The target is a DUF7723 domain-containing protein from Eubacteriales, possibly a single domain of it: MKLQDKKKIADEADMIINGYAFTKKEDKVFVVHLESFHHVAVIFHDNIIETNMDEIECQIVLDYYHKNKEFLEKNYAEVL

The starting binder is an antibody Fv: VH: EVTLKESGPALVKPTQTLTLTCTFSGFSLSTEGMGVGWIRQPPGKALEWLANIYYNDDKFYNPSLKNRLTISKDTSKNQVVLTMTNMDPVDTATYYCARKTIDGDDVWGQGTMVTVSS VL: DIQMTQSPSSLSASVGDRVTITCLASEDISLRLAWYQQKPGKAPKLLIYAADSLQSGVPSRFSGSGSGTDYTLTISSLQPEDFATYYCQQDFFGQLTFGGGTKVEIK

Co-folded model of the target and the binder:
Amino acid sequence: MKLQDKKKIADEADMIINGYAFTKKEDKVFVVHLESFHHVAVIFHDNIIETNMDEIECQIVLDYYHKNKEFLEKNYAEVL
Amino acid sequence: EVTLKESGPALVKPTQTLTLTCTFSGFSLSTEGMGVGWIRQPPGKALEWLANIYYNDDKFYNPSLKNRLTISKDTSKNQVVLTMTNMDPVDTATYYCARKTIDGDDVWGQGTMVTVSS
Amino acid sequence: DIQMTQSPSSLSASVGDRVTITCLASEDISLRLAWYQQKPGKAPKLLIYAADSLQSGVPSRFSGSGSGTDYTLTISSLQPEDFATYYCQQDFFGQLTFGGGTKVEIK
Repeated sequence: MKLQDKKKIADEADMIINGYAFTKKEDKVFVVHLESFHHVAVIFHDNIIETNMDEIECQIVLDYYHKNKEFLEKNYAEVL
Repeated sequence: EVTLKESGPALVKPTQTLTLTCTFSGFSLSTEGMGVGWIRQPPGKALEWLANIYYNDDKFYNPSLKNRLTISKDTSKNQVVLTMTNMDPVDTATYYCARKTIDGDDVWGQGTMVTVSS
Repeated sequence: DIQMTQSPSSLSASVGDRVTITCLASEDISLRLAWYQQKPGKAPKLLIYAADSLQSGVPSRFSGSGSGTDYTLTISSLQPEDFATYYCQQDFFGQLTFGGGTKVEIK
């Protein structure tokens, strides 16, 4: 993966928690480890459905997701 | 060794419901991050994705076929079942099942040919 | 729906030729692109995932490149066993979409 692709992933992430970039696309959340870029996961309906992470890393990522998932949702109540 | 095998009828009449079973070994749908998908290919034509099911029972369907498709699993039997209603001659194709991972469909069955004809 | 446009639809080449196949997505798919090889009468075989990562057991003459909407499969020196049909696939959106395929034929 080229350096400019790595920067694009980080810049376009909806949130970054302890080196993990989370990007929401439709109903999926794509997770990338920013130092390795080899550890990835896909979250759907609050669960990891695809990954090459081990079980411990998956649990860490899911804990980050659940504690912070409000930052992945757009809640625009400004149209009052 | 990971293997998948499709089974079902070779011939179906128009309007009938097709039921296909994928029986696999060398992996389990109780394993986190694993799924099974169905893909079809009409003779001489491109691959068309149909549906995926994951270990946690999450399901995805091709939007153009969504009303005709049902995917289910029996984890204890290492089986995934695809049902497709209201079959038509244009649905004549080879049907494949494959293991779906983060890296794509990494192991495929040999495929089963289904002909829809009166 | 996301569209995957693959080109050319067919090509003729000789053993030793450099072959390039392109795949264009209708939207940015963020490197979520795979390449498959299919020989007549056989199931497809995964070659490349994540746009540029070589699947285990795939010869190094195969390579993938691209980003955003534009992706390329390259075979640096075509071998007799490489005459097949090649498909790209995106899995960034809720639906999975294959390209129309590129048939590589012997000249």

Residues are numbered sequentially along each chain, and binder residues are marked VH or VL. All structures and effects on binding described here come from computational prediction, and none has been measured in a laboratory.

The site consists mostly of β-strands. CDR-H2 lies against target Phe44 and the stretch from Ile48 to Glu50, while CDR-H3 covers Val40, Glu50 and Thr51. Target Glu50 forms salt bridges with VH Lys100 and VL Arg32. CDR-L3 meets target Lys25, Glu26, Lys28 and Phe30, and CDR-L1 reaches Met1 and the helix bearing Asp5 and Lys8. Each mutant is compared with the parent sequence, meaning the best design up to that point.

## Mutant 1: VH 32

VH p.Glu32Leu is predicted to boost binding. The original CDR-H1 glutamate only grazes target Ile48 and Cys58, whereas leucine packs against Cys58. A hydrophobic side chain probably suits this nonpolar spot better than a carboxylate, which prefers to stay hydrated. The mutation is carried forward.

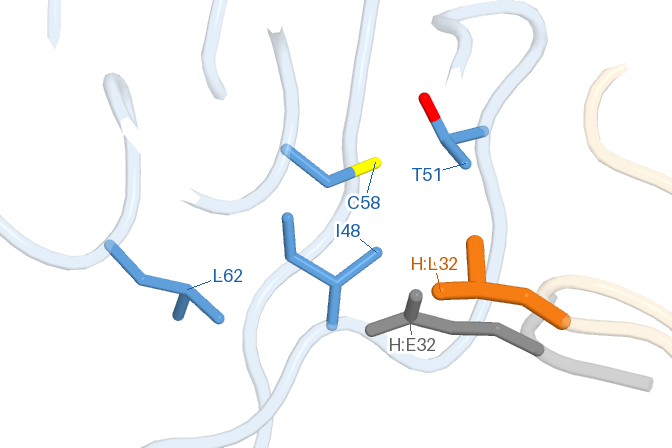
VH p.Glu32Leu, with the old side chain in gray, the new one in orange, and target Ile48, Thr51, Cys58 and Leu62 in blue. Throughout, dashed lines are the polar contacts of just the one model drawn; the text goes by what most predictions agree on, which may be fewer bonds.

## Mutant 2: VL 95

With VL p.Gln95Pro, predicted affinity increases. Neither residue makes a lasting target contact from this CDR-L3 position, and VL Phe93 loses its backbone hydrogen bond to target Lys28, so the contacts do not explain the gain. Proline restricts the backbone and may favor a useful loop shape. It joins VH Leu32 in the parent sequence.

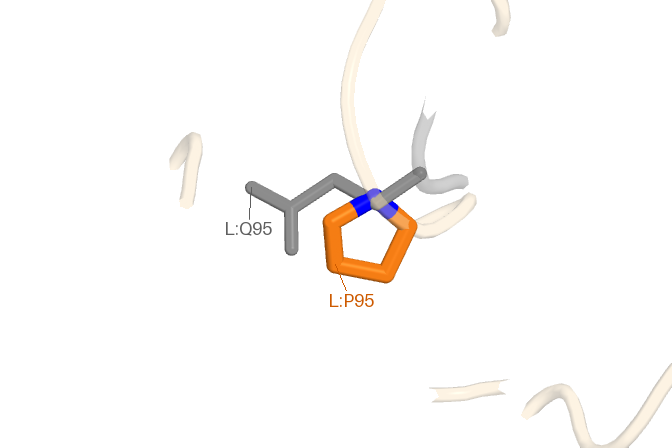
VL p.Gln95Pro, with no target residue near enough to be drawn.

## Mutant 3: VL 31

VL p.Leu31His is predicted to be neutral. In CDR-L1, histidine keeps leucine's packing against target Met1 and Asp5 and adds a hydrogen bond to Asp5. The new bond may only repay the cost of taking two polar groups away from water. Leucine stays.

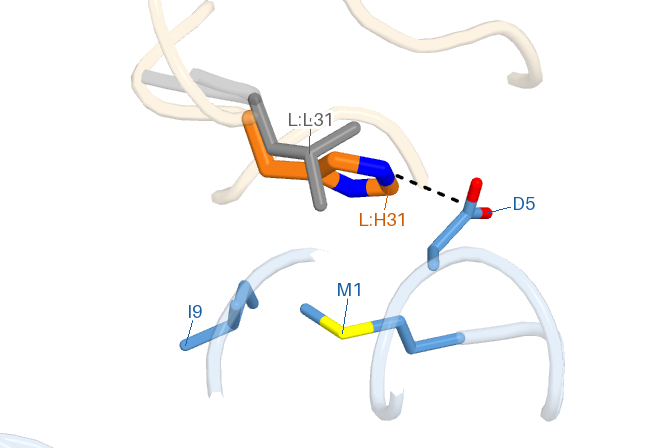
VL p.Leu31His beside target Met1, Asp5 and Ile9.

## Mutant 4: VL 91

VL p.Asp91Asn leaves predicted affinity essentially unchanged. The CDR-L3 aspartate sits near the like-charged target Glu50, and asparagine removes that pairing without forming a stable contact of its own. The repulsion may cost little because VH Lys100 supplies a positive charge nearby. The mutation is not kept.

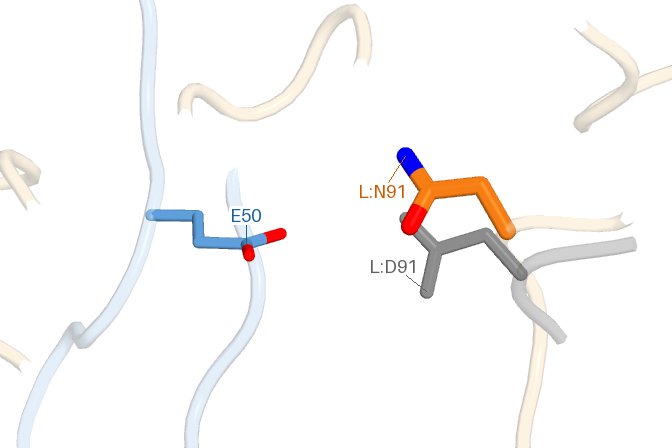
VL p.Asp91Asn with target Glu50.

## Mutant 5: VH 102 and VL 28

VH p.Ile102His/VL p.Asp28Gln is computed to be highly unfavorable. In the parent sequence, VH Ile102 of CDR-H3 rests on target Val40, Glu50, Thr51 and Asn52. VL Asp28 of CDR-L1 forms a salt bridge with target Lys8, though it also lies near Glu12. The mutant cannot be placed reliably on the target. Loss of hydrophobic packing, of the salt bridge, or of both could be responsible, and neither mutation is retained.

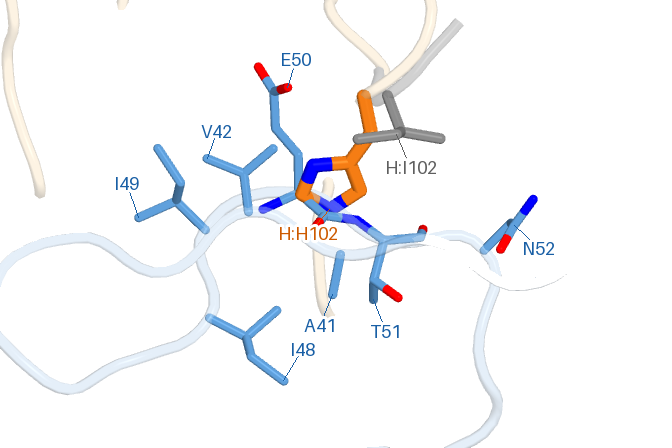
VH p.Ile102His overlaid on the parent pose, with target residues including Val42, Glu50, Thr51 and Asn52.

## Mutant 6: VH 58

The predicted effect of VH p.Asp58Phe is neutral. The CDR-H2 aspartate already lies against target Phe44 and Ile49, and phenylalanine extends this contact to His45 and Asn47. VH Leu32 also reaches target Thr51, and VH Asn56 gains a hydrogen bond to the target Ile48 backbone. These additions bring no clear benefit, a reminder that more contact need not mean a better design. Aspartate remains.

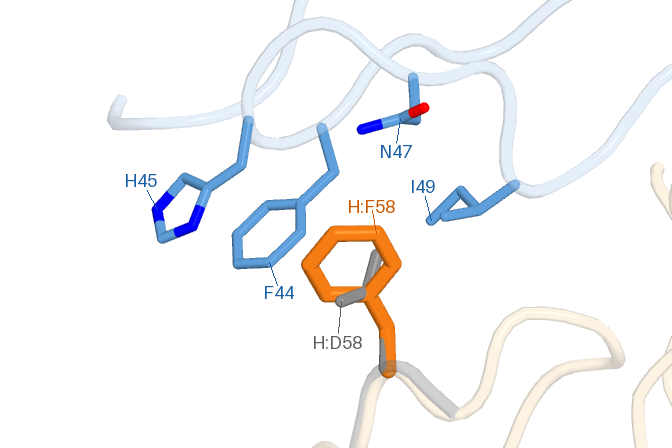
VH p.Asp58Phe among target Phe44, His45, Asn47 and Ile49.

## Mutant 7: VH 101

Predicted affinity decreases sharply with VH p.Thr101Tyr. The CDR-H3 threonine only brushes target Glu50, and tyrosine is similarly marginal at Thr51 and Asn52. Elsewhere, however, VH Tyr55 and VH Asp58 both lose their packing against target Ile49. The bulky ring may disturb how the neighboring loops sit on the strand, and threonine is kept.

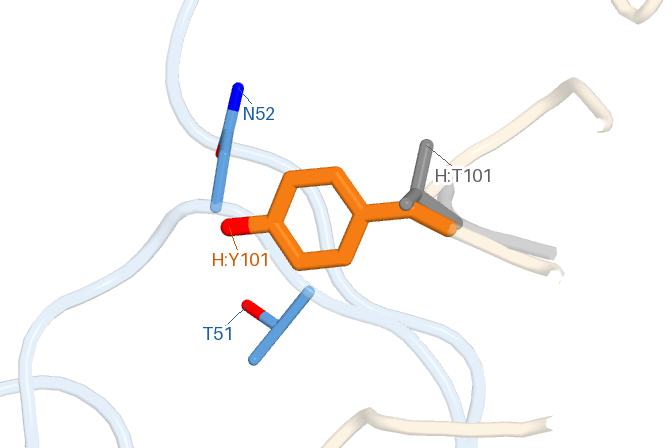
VH p.Thr101Tyr near target Thr51 and Asn52.

## Mutant 8: VH 102

VH p.Ile102Arg is predicted to be strongly deleterious. Isoleucine covers target Val40 and Glu50 through Asn52, but with arginine no dependable binding arrangement emerges. Although Glu50 offers an opposite charge, the position seems to need compact nonpolar packing. That reading also fits the earlier histidine double mutant, without establishing its cause. The parent sequence stands.

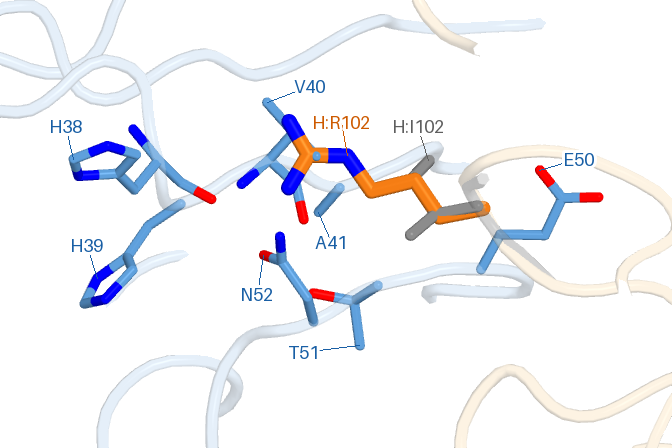
VH p.Ile102Arg overlaid on the parent pose, with target residues including Val40, Glu50, Thr51 and Asn52.

## Mutant 9: VH 54

VH p.Tyr54Arg is predicted to diminish binding greatly. This CDR-H2 tyrosine packs against target Ile49 and Glu50 and hydrogen-bonds to the latter. The arginine mutant's placement is too uncertain for its contacts to be read. A flexible, charged chain presumably cannot replace a rigid ring that combines packing with a polar tip, and the mutation is dropped.

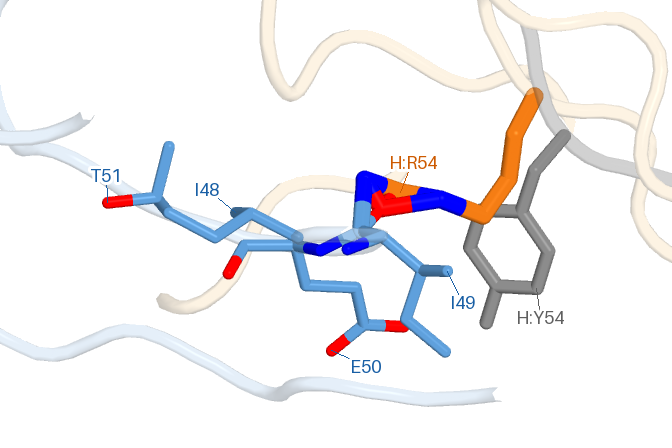
VH p.Tyr54Arg with target Ile48, Ile49, Glu50 and Thr51.

## Mutant 10: VH 60 and VL 91

For VH p.Phe60Trp/VL p.Asp91Phe, the predicted effect is strongly negative. VH Phe60 in CDR-H2 touches target Lys28, Phe44 and Ile49, of which tryptophan retains only Lys28. VL Phe91 removes the like charge near target Glu50 but scarcely reaches Phe30. The binder shifts, breaking the salt bridge from VH Lys100 to target Glu50 and parting VH Asp58 from target Ile49. Added bulk is a plausible cause, though neither mutation can be singled out. Both are set aside.

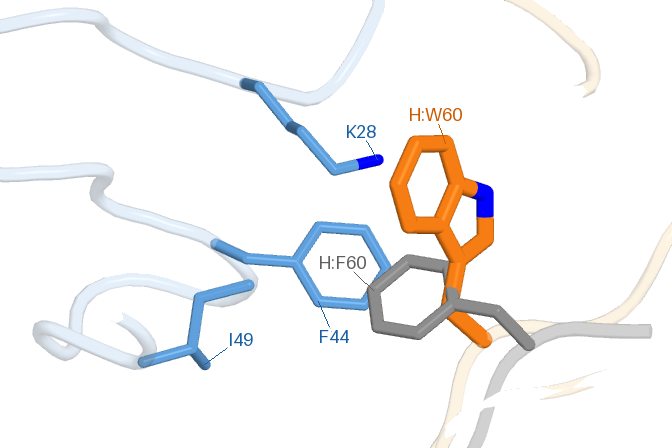
VH p.Phe60Trp beside target Lys28, Phe44 and Ile49.

## Mutant 11: VH 54

VH p.Tyr54Lys is computed to be unfavorable. Lysine still lies against target Ile49 and Glu50, and it replaces the hydrogen bond to Glu50 with a salt bridge. Together with the arginine result, this suggests that tyrosine's broad, rigid surface is worth more here than a complementary charge. Tyrosine stays.

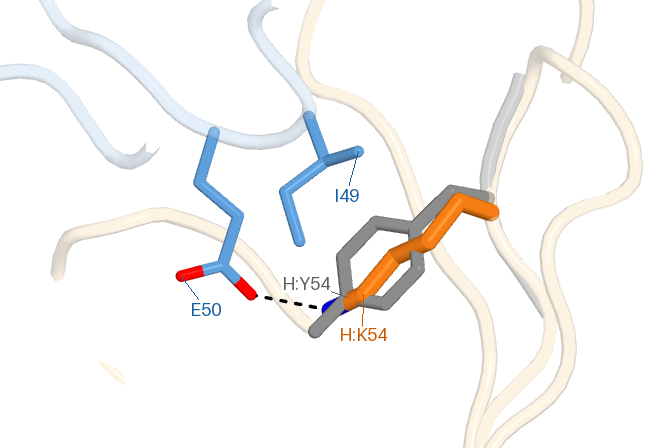
VH p.Tyr54Lys next to target Ile49 and Glu50.

## Mutant 12: VH 34

With VH p.Met34Arg, predicted affinity decreases. Both residues make only glancing contact with target Ile49 from CDR-H1, so the interface offers no clear explanation. Methionine may support the binder's own loop packing in a way that a charged residue cannot. It is retained.

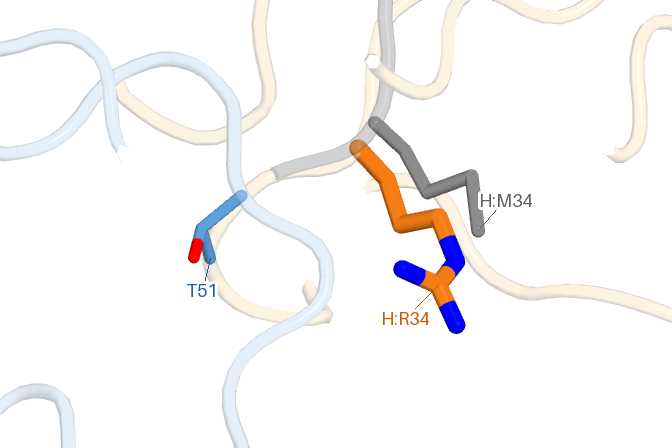
VH p.Met34Arg with target Thr51.

## Mutant 13: VL 93

VL p.Phe93Lys is predicted to be severely deleterious. The CDR-L3 phenylalanine leans on target Lys25 and Glu26, whereas the lysine mutant yields no trustworthy complex. Charged residues have hydrocarbon stems that a nonpolar side chain can cover. Lysine may do this poorly while also being repelled by target Lys25, and it is not carried forward.

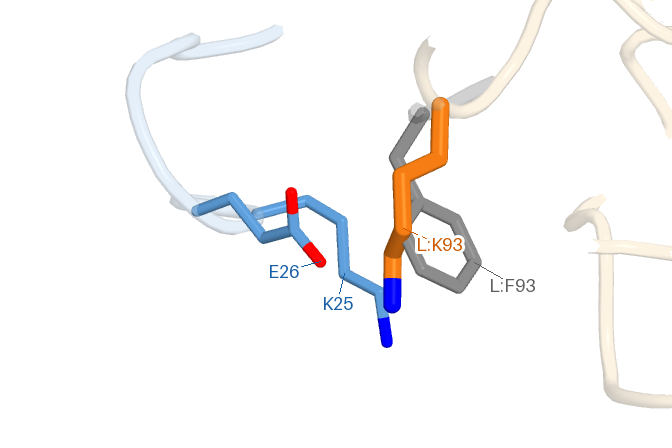
VL p.Phe93Lys overlaid on the parent pose, beside target Lys25 and Glu26.

## Mutant 14: VL 92

VL p.Phe92Leu is predicted to diminish binding. Leucine keeps this CDR-L3 position's contacts with target Lys25 and Phe30. Meanwhile, VL Ser30 gains a hydrogen bond to target Lys25, and VL Leu31 loses its packing against target Met1. The smaller side chain probably matches Phe30 less well than an aromatic ring does, so phenylalanine remains.

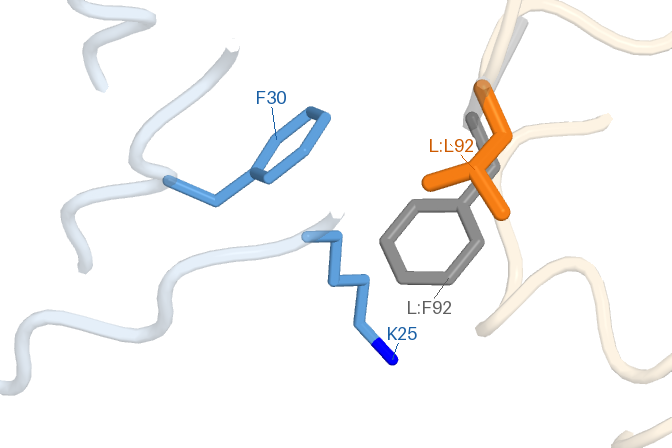
VL p.Phe92Leu with target Lys25 and Phe30.

## Mutant 15: VH 55

The predicted effect of VH p.Tyr55Phe is negative. Removing the hydroxyl from this CDR-H2 residue eliminates its hydrogen bond to the backbone of target Ile48. The ring still meets target Ile49, but VH Asp58 no longer packs there. The hydroxyl therefore appears to help hold the loop against the strand, and tyrosine is kept.

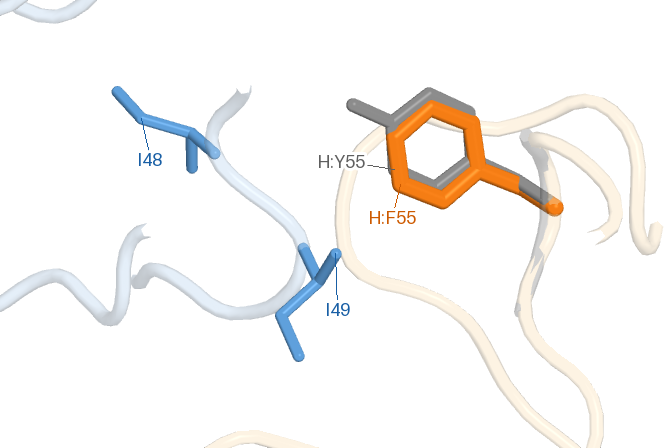
VH p.Tyr55Phe alongside target Ile48 and Ile49.

## Mutant 16: VL 93 and VL 94

VL p.Phe93Leu/p.Gly94Thr is predicted to be beneficial. Leucine preserves the packing against target Lys25 and Glu26, consistent with a need for nonpolar rather than specifically aromatic character. Threonine trades glycine's faint contact with target Glu26 for a faint one with Lys28. Target Lys28 also gains a backbone hydrogen bond with VL Phe92 and loses its packing with VH Phe60. CDR-L3 may settle into a better fit, but the gain cannot be assigned to either mutation alone. Both are kept.

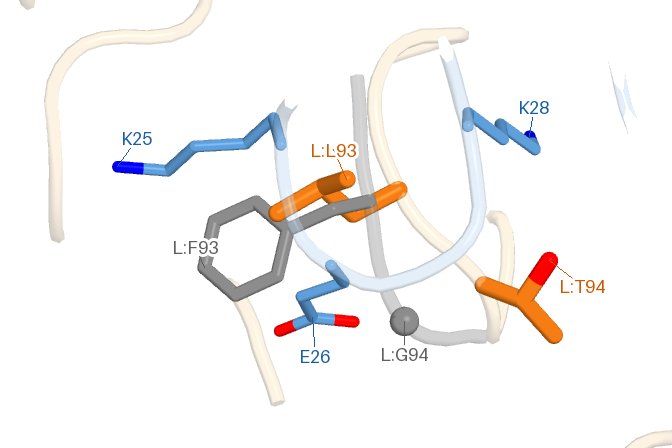
VL p.Phe93Leu/p.Gly94Thr with target Lys25, Glu26 and Lys28.

## The resulting design and the target's preferences

The best design overall combines VH p.Glu32Leu with VL p.Phe93Leu/p.Gly94Thr/p.Gln95Pro. It is computed to be far more favorable than the start, and its interface is predicted with confidence.

Its sequence is: VH: EVTLKESGPALVKPTQTLTLTCTFSGFSLSTLGMGVGWIRQPPGKALEWLANIYYNDDKFYNPSLKNRLTISKDTSKNQVVLTMTNMDPVDTATYYCARKTIDGDDVWGQGTMVTVSS VL: DIQMTQSPSSLSASVGDRVTITCLASEDISLRLAWYQQKPGKAPKLLIYAADSLQSGVPSRFSGSGSGTDYTLTISSLQPEDFATYYCQQDFLTPLTFGGGTKVEIK

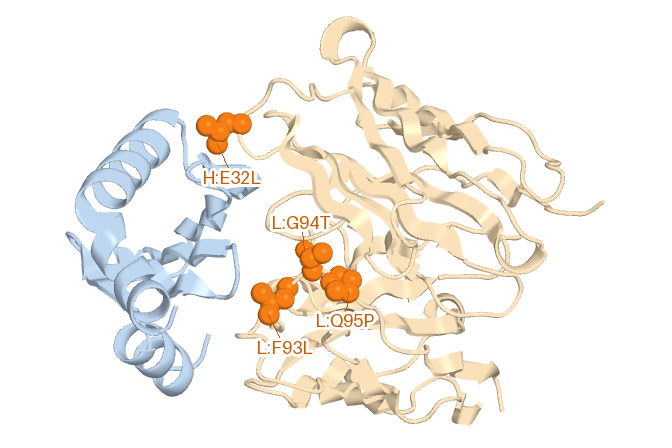
The whole final complex, with the target in pale blue, the binder in pale orange, and side chains that differ from the start as orange spheres.

The predictions favor a heavy chain fitted closely to the target strand from Ile48 to Thr51. That means tyrosine at VH 54 for packing and a hydrogen bond to target Glu50, tyrosine at VH 55 for its bond to the target backbone, and a compact hydrophobic residue at VH 102. Leucine is preferred to glutamate at VH 32, facing target Cys58. VH Phe60 against target Phe44 and Ile49, and VH Lys100 paired with target Glu50, complete this modelled core, although neither is tested alone.

In the light chain, the predictions favor an aromatic ring at VL 92 against target Lys25 and Phe30, followed by nonpolar leucine at VL 93 together with threonine at VL 94, and proline at VL 95. VL Asp28 keeps its salt bridge to target Lys8. There is some latitude for histidine at VL 31, asparagine at VL 91 and phenylalanine at VH 58.

The predictions argue against positive charges at VH 34, VH 54, VH 102 and VL 93, even where a target glutamate lies close by. They also disfavor a bulky ring at VH 101 and the joint enlargement of VH 60 and VL 91. On this target, preserving shape and nonpolar packing appears to count for more than adding a salt bridge or an extra contact.